Side chains at the interface of a minibinder and a UPF0102 protein

The surface covered by the binder ran from one face of a target helix across neighbouring strands and loops, mixing aromatic and aliphatic side chains with polar groups. The target was UPF0102 protein AN396_10760 from an unclassified Candidatus Epulonipiscium, and the binder was a helical protein of 72 residues.

Target sequence: MQERKTSVEIGKYYEDVAAQFLIDKGYTILKRNYRKKYEGEIDIICQRDDNIVFVEVKYRKSVRYGFPREFITYKKQNRIITVSKYYMMEEYNYDAVYTYDVIEICNDNINHIENAFFGG

Starting binder: MSARERREALIREARELIEVLREIGLPETAERYQRELEALMGSPISDEPSAFLAHNIVLQIKREIRRKLAAQ

Co-folded model of the target and the binder:
């Protein structure tokens, strides 16, 4: 049975797709939808080997192959980095290396962009 | 110590560690981290998040150094 989906339900579906994609690549999911009130939210936090990975999931409805991917704005980066700092502090004594990744989903294509935050 | 002061101290440490990478025979790795550090310094990211990122760069370089020395 198919019901009319809200933007929230569509977003959750694509986050589920991204999470499964990461699991299939050998990542361990640590947390989803980690939120700090007034600061922001991180879609997926996962781990591979000794690296913690903070993942932003982006869905694009109808871009054909070859369409340039959009950059995450510095304002959004600021928020994600700030929220990730809270996560790392709550796991105190965590002296691990971490990266910021993007999973871009366009139609049936999943593009995993590792170390996607540049220029800090 | 302020976020700005922490950021500046961490950037100085990263520069020193990048030089260590060159000295121990990892010049391509040093150049990669140099570019990453320069991008951080030129970004409009706020001081607190920027200090957090600078610390991550320091940790990454220290791990590279440890791995290189352990392989000897």
């Amino acid at each position: 049975m198919q019901e009319r989906k809200t933007s929230v339900e569509i977003g959750k579906y694509y986050e589920d797709v991204a999470a499964q994609f990461l699991i299939d690549k050998g990542y361990t999911i640590l947390k989803r939808n980690y939120r700090k009130k007034y600061e922001g939210e991180i879609d997926i936090i996962c781990q591979r080997d000794d690296n913690i990975v903070f993942v932003e999931v982006k869905y694009r409805k109808s871009v054909r192959y070859g369409f340039p991917r959009e950059f995450i704005t510095y304002k959004k980066q600021n928020r994600i980095i700030t929220v990730s700092k809270y996560y790392m502090m709550e796991e105190y004594n965590y002296d691990a290396v971490y990266t910021y990744d993007v999973i871009e989903i366009c139609n049936d294509n999943i593009n995993h962009i590792e170390n996607a935050f540049f220029g800090g | 110590m302020s976020a700005r002061e922490r950021r500046e101290a961490l950037i100085r440490e990263a520069r020193e560690l990048i030089e260590v990478l060159r000295e121990i025979g990892l010049p391509e790795t040093a150049e990669r981290y140099q570019r990453e550090l320069e991008a951080l310094m030129g970004s409009p990211i706020s001081d607190e998040p920027s200090a957090f990122l600078a610390h991550n760069i320091v940790l990454q370089i220290k791990r590279e150094i440890r791995r290189k020395l352990a392989a000897q």

All structures here were computed, and every verdict on binding was a prediction rather than a measurement. Each step edited the baseline, the best design up to that point. Edited positions always belong to the binder.

Step 1. E to A at position 36, with P to N at position 49, was predicted to improve binding greatly. In helix 3, P49 had simply rested against target I81. Asparagine kept that contact and added hydrogen bonds to target N78, T82 and K85, which proline's ring cannot make. Position 36, in helix 2, only grazed the target's tail before and after. The new bonds were a plausible cause, though neither edit was tried alone. Both entered the baseline.

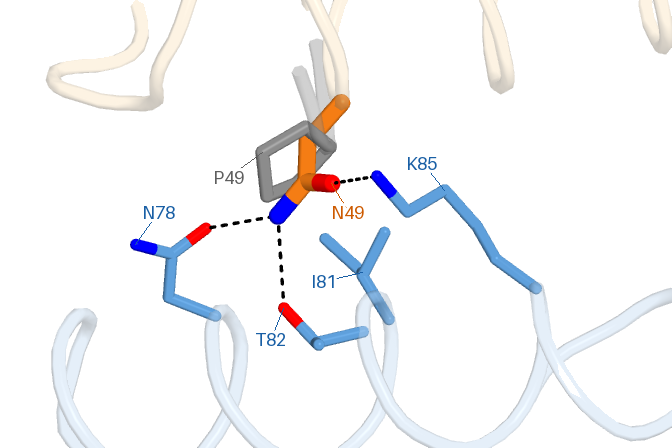
P to N at position 49 beside target N78, I81, T82 and K85, with the old side chain gray, the new one orange and target residues blue. Dashes in these pictures mark polar contacts in a single prediction; the text follows the consensus of the predictions, so the two can differ.

Step 2. A to L at position 39, with F to Y at position 52, was a predicted loss for binding. Leucine in helix 2 made fuller contact with target F118. In helix 3, tyrosine kept phenylalanine's contacts with target I81, K85, M88, Y94 and Y98 and added hydrogen bonding to S84. The added contacts did not explain the loss, although burying a hydroxyl can cost more than its bonds repay. The baseline stood.

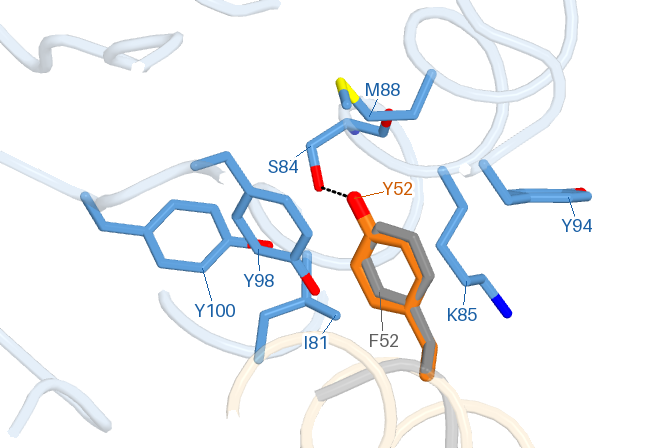
F to Y at position 52 among target I81, S84, K85, M88, Y94 and Y98.

Step 3. R to A at position 32, A to P at position 36 and F to Q at position 52 had a large predicted consequence for complex formation: a loss. The binder could not be placed reliably, so any explanation was tentative. R32 had touched target G120, proline may have disrupted helix 2, and polar glutamine seemed a poor substitute for the ring at 52. None was kept.

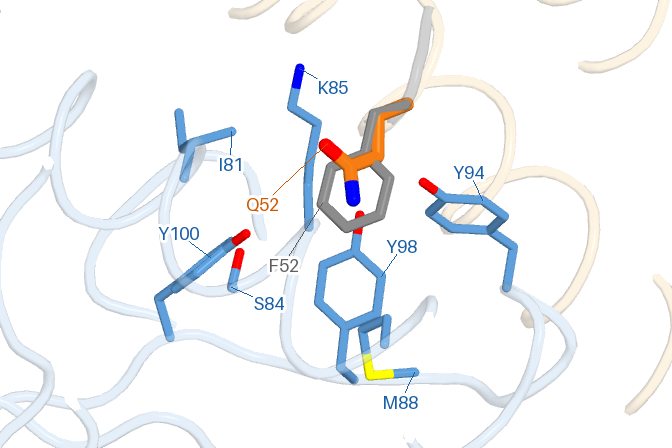
F to Q at position 52, overlaid on the earlier pose, near target I81, M88 and Y98.

Step 4. R to Y at position 63 was predicted to impair binding severely. From helix 3, arginine had lain against target V97 and hydrogen-bonded to the backbone of target D50, whereas tyrosine merely brushed D50. A rigid ring apparently could not replace a long, flexible chain with a charged tip. Arginine stayed.

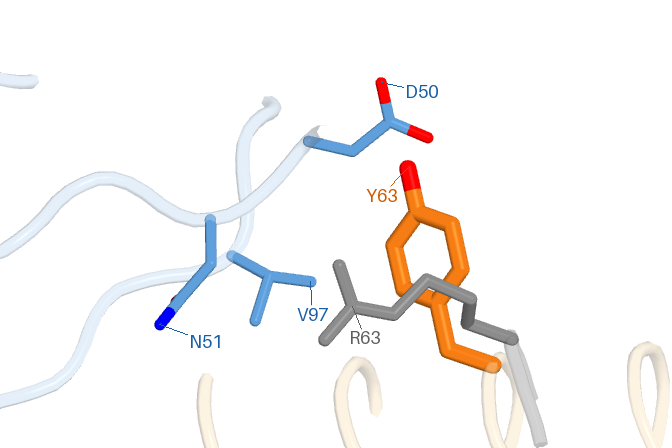
R to Y at position 63 near target D50, N51 and V97.

Step 5. F to M at position 52 was a computed loss for binding. Methionine held on to target K85 and Y98 but gave up I81, M88 and Y94, and binder N49 lost its bond to K85. Hydrophobicity alone seemed insufficient without the breadth of the ring. Phenylalanine stayed.

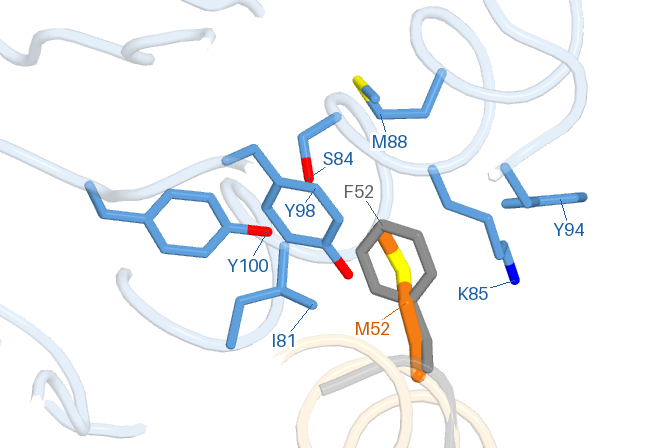
F to M at position 52 among target I81, K85, M88, Y94 and Y98.

Step 6. L to R at position 53 set predicted complex formation far back. Like leucine, arginine reached from helix 3 to target I81, Y100 and F118, and it added a hydrogen bond to the backbone of target F117. The likely cost was stripping water from a charge in these hydrophobic surroundings. The edit was dropped.

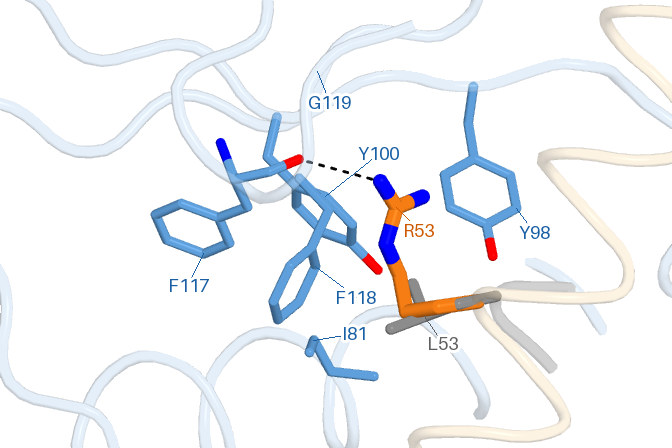
L to R at position 53 beside target I81, Y100, F117 and F118.

Step 7. E to A at position 23, I to Y at position 45 and K to H at position 68 were together predicted to improve binding. In the loop before helix 3, I45 had touched target F118. Tyrosine also spread over target Y74, N78 and I81 and hydrogen-bonded to Q77, suiting a partly aromatic, partly polar patch. Positions 23 (helix 1) and 68 (helix 3) made no lasting target contact, so tyrosine was the likeliest contributor, though it was not isolated. All three joined the baseline.

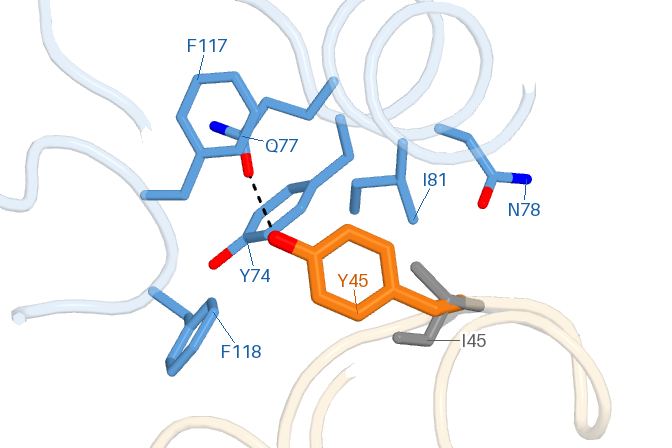
I to Y at position 45 among target Y74, Q77, N78, I81 and F118.

Step 8. L to Y at position 40, S to L at position 43 and L to V at position 53 were together a large predicted loss for binding. Position 40, in helix 2, still met target F118, and leucine in the loop settled against target Y74. The shorter valine no longer reached target Y100, while binder A39 and Y45 lost F118 and binder Q60 lost V97. The hydrophobic cluster may have loosened, but no single edit could be blamed. The baseline was unchanged.

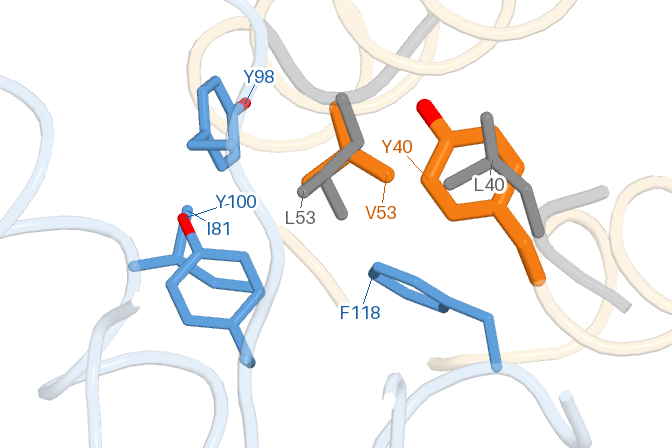
L to V at position 53 and L to Y at position 40, with target I81, Y100 and F118.

Step 9. Q to M at position 60 made for a gain in modelled complex formation. Glutamine in helix 3 had touched target V97 and hydrogen-bonded to the backbone of target Y98. Methionine kept only the V97 contact, suggesting that a nonpolar neighbour for the valine was worth more than that bond. It was carried forward.

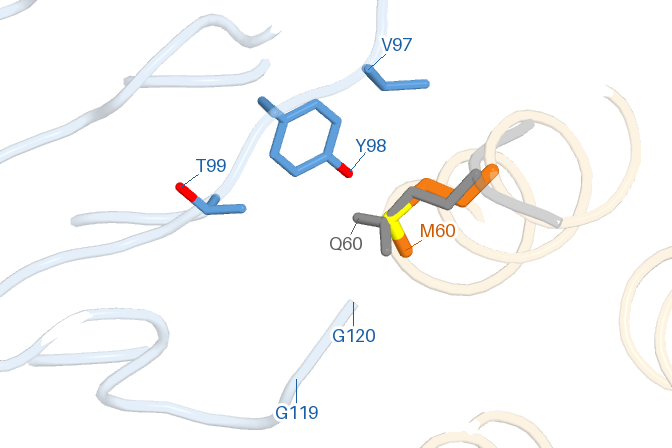
Q to M at position 60 beside target V97 and Y98.

Step 10. P to V at position 44, with F to Q at position 52, was expected to weaken binding sharply. No trustworthy arrangement of the complex emerged. P44 had leaned on target Y74 and may have stiffened its loop. Glutamine at 52, shared with step 3, was again a suspect but again not tested alone. Neither edit was kept.

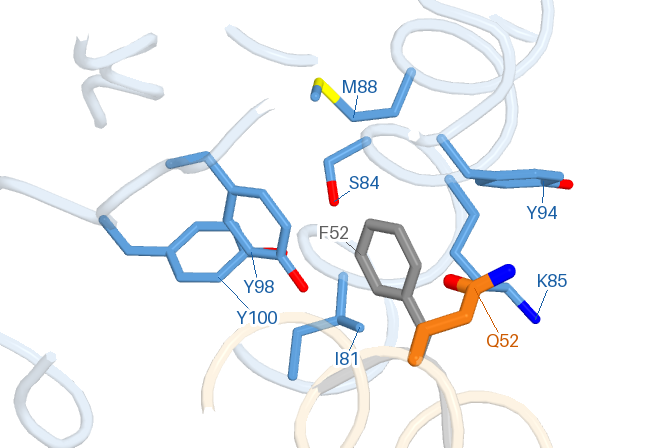
F to Q at position 52, superimposed on the earlier pose, with target K85, M88, Y94 and Y98.

Step 11. Y to S at position 45, with L to K at position 53, was a large computed loss for binding, and the binder's placement became uncertain. Serine was presumably too small to span target Y74, Q77, N78, I81 and F118 as tyrosine had. Lysine, like arginine earlier, would bring a charge to where leucine met target I81 and Y100. The baseline stood.

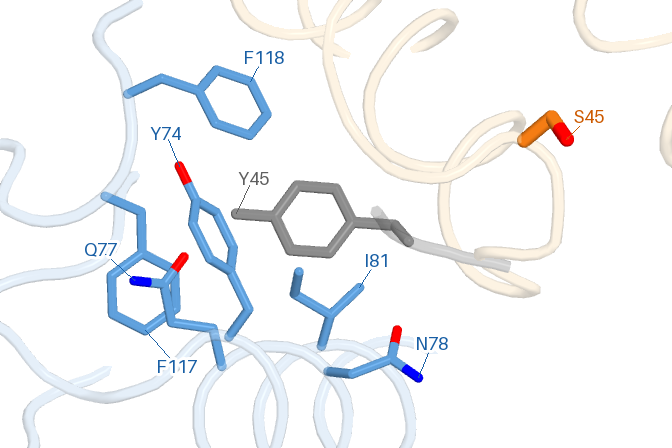
Y to S at position 45, overlaid on the earlier pose, near target Y74, Q77, N78 and F118.

Step 12. A to R at position 39, with N to D at position 56, was predicted to hinder complex formation greatly. The model gave no dependable geometry. N56, in helix 3, had touched target Y98 and hydrogen-bonded to its backbone. Aspartate has a similar shape but adds a charge and lacks the amide donor, which may have mattered. So may a bulky charge at 39, where alanine had skimmed target F118. Both were discarded.

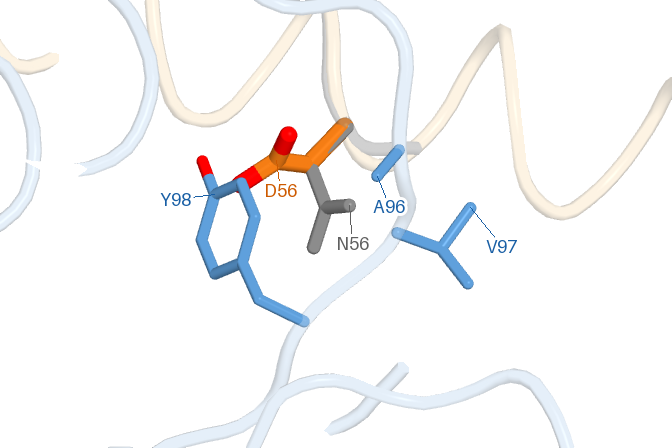
N to D at position 56, overlaid on the earlier pose, beside target A96, V97 and Y98.

Step 13. E to Y at position 48, with R to K at position 63, was computed to impair binding severely. Tyrosine, early in helix 3, gave up glutamate's salt bridge to target K85. Lysine kept the V97 contact but lost the hydrogen bond arginine had been making to target N51, hinting that positive charge alone was not enough. Neither was retained.

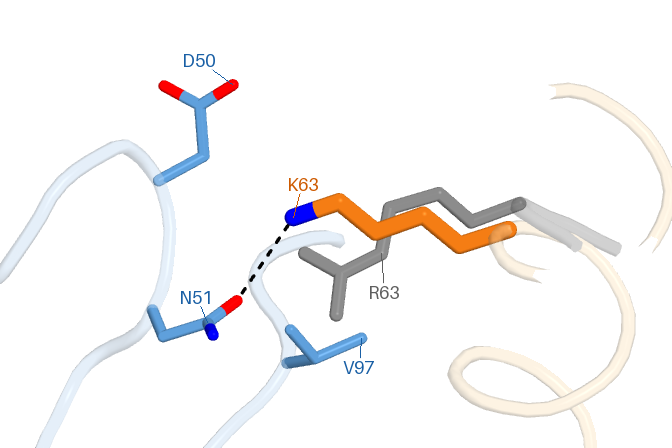
R to K at position 63 near target D50, N51 and V97.

Step 14. S to A at position 43, with D to P at position 47, was predicted to be roughly binding-neutral. Alanine sat more closely against target Y74, and position 47 made no persistent target contact. It lay at the start of helix 3, where proline is often tolerated. The salt bridge from binder E48 to target K85 vanished, suggesting that its loss alone did not explain step 13. The baseline was kept.

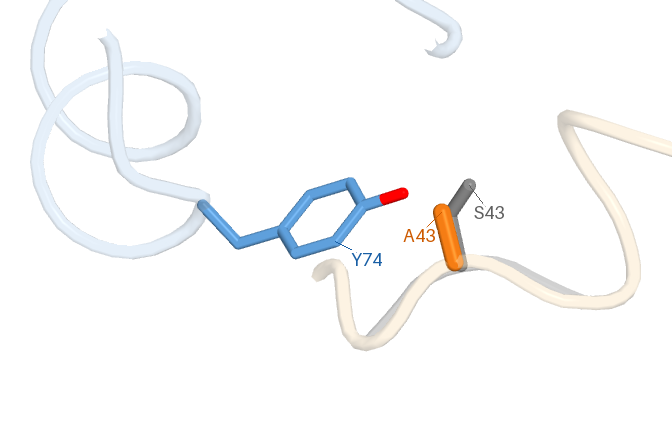
S to A at position 43 beside target Y74.

Step 15. V to T at position 20 had essentially no consequence for predicted complex formation. The two side chains are similar in shape, and neither engaged the target from this site in helix 1. Valine stayed.

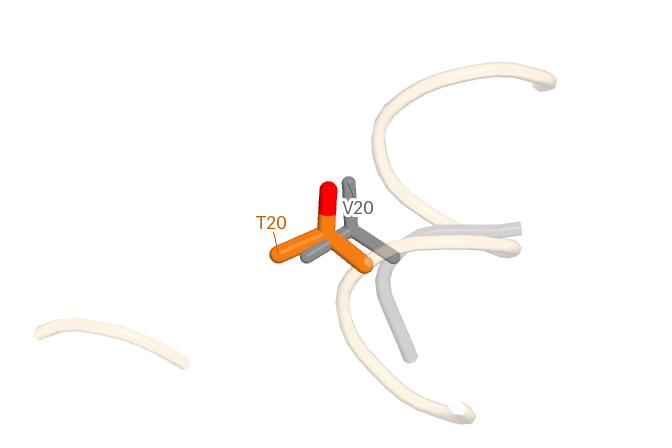
V to T at position 20, with no target residue near enough to draw.

Step 16. N to E at position 49, L to M at position 53 and N to Q at position 56 were predicted to damage binding heavily. The complex could not be modelled with confidence. Each edit lengthened a side chain on the contact face of helix 3. That may have upset the hydrogen bonds from N49 to target N78, T82 and K85, the bond from N56 to target Y98, or leucine's fit between them. None was adopted.

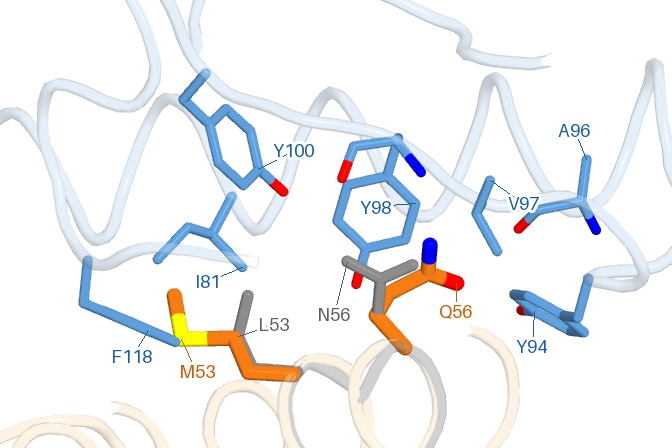
L to M at position 53 and N to Q at position 56, overlaid on the earlier pose, with target I81, Y98, Y100 and F118.

The best design overall came from step 9 and carried the edits of steps 1, 7 and 9. Its interface was modelled confidently, and its predicted binding was far better than that of the start.

Final binder: MSARERREALIREARELIEVLRAIGLPETAERYQRALEALMGSPYSDENSAFLAHNIVLMIKREIRRHLAAQ

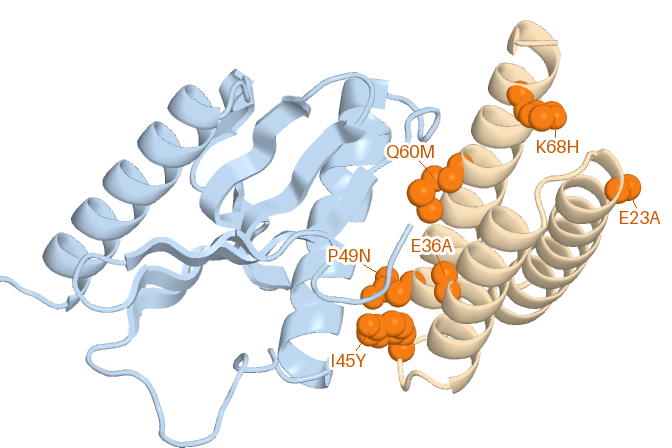
The final complex, with the target pale blue, the binder pale orange and side chains that differ from the start as orange spheres.

For this target, the predictions favored a hydrophobic centre on binder helix 3: phenylalanine at 52 against target I81, M88, Y94 and Y98, leucine at 53 against target I81, Y100 and F118, and methionine at 60 against target V97. Around it they favored short amides at 49, for target N78, T82 and K85, and at 56, for the backbone of target Y98. Tyrosine at 45 covered the patch around target Y74 and Q77, and arginine at 63 reached target V97 and N51. Support for the choices at 45, 49 and 56 came only from combined edits.

The predictions argued against charge at 53, smaller or more polar side chains at 52, and replacing arginine at 63 with tyrosine or lysine. An extra hydrogen bond was no guarantee of a predicted gain, especially within the hydrophobic centre.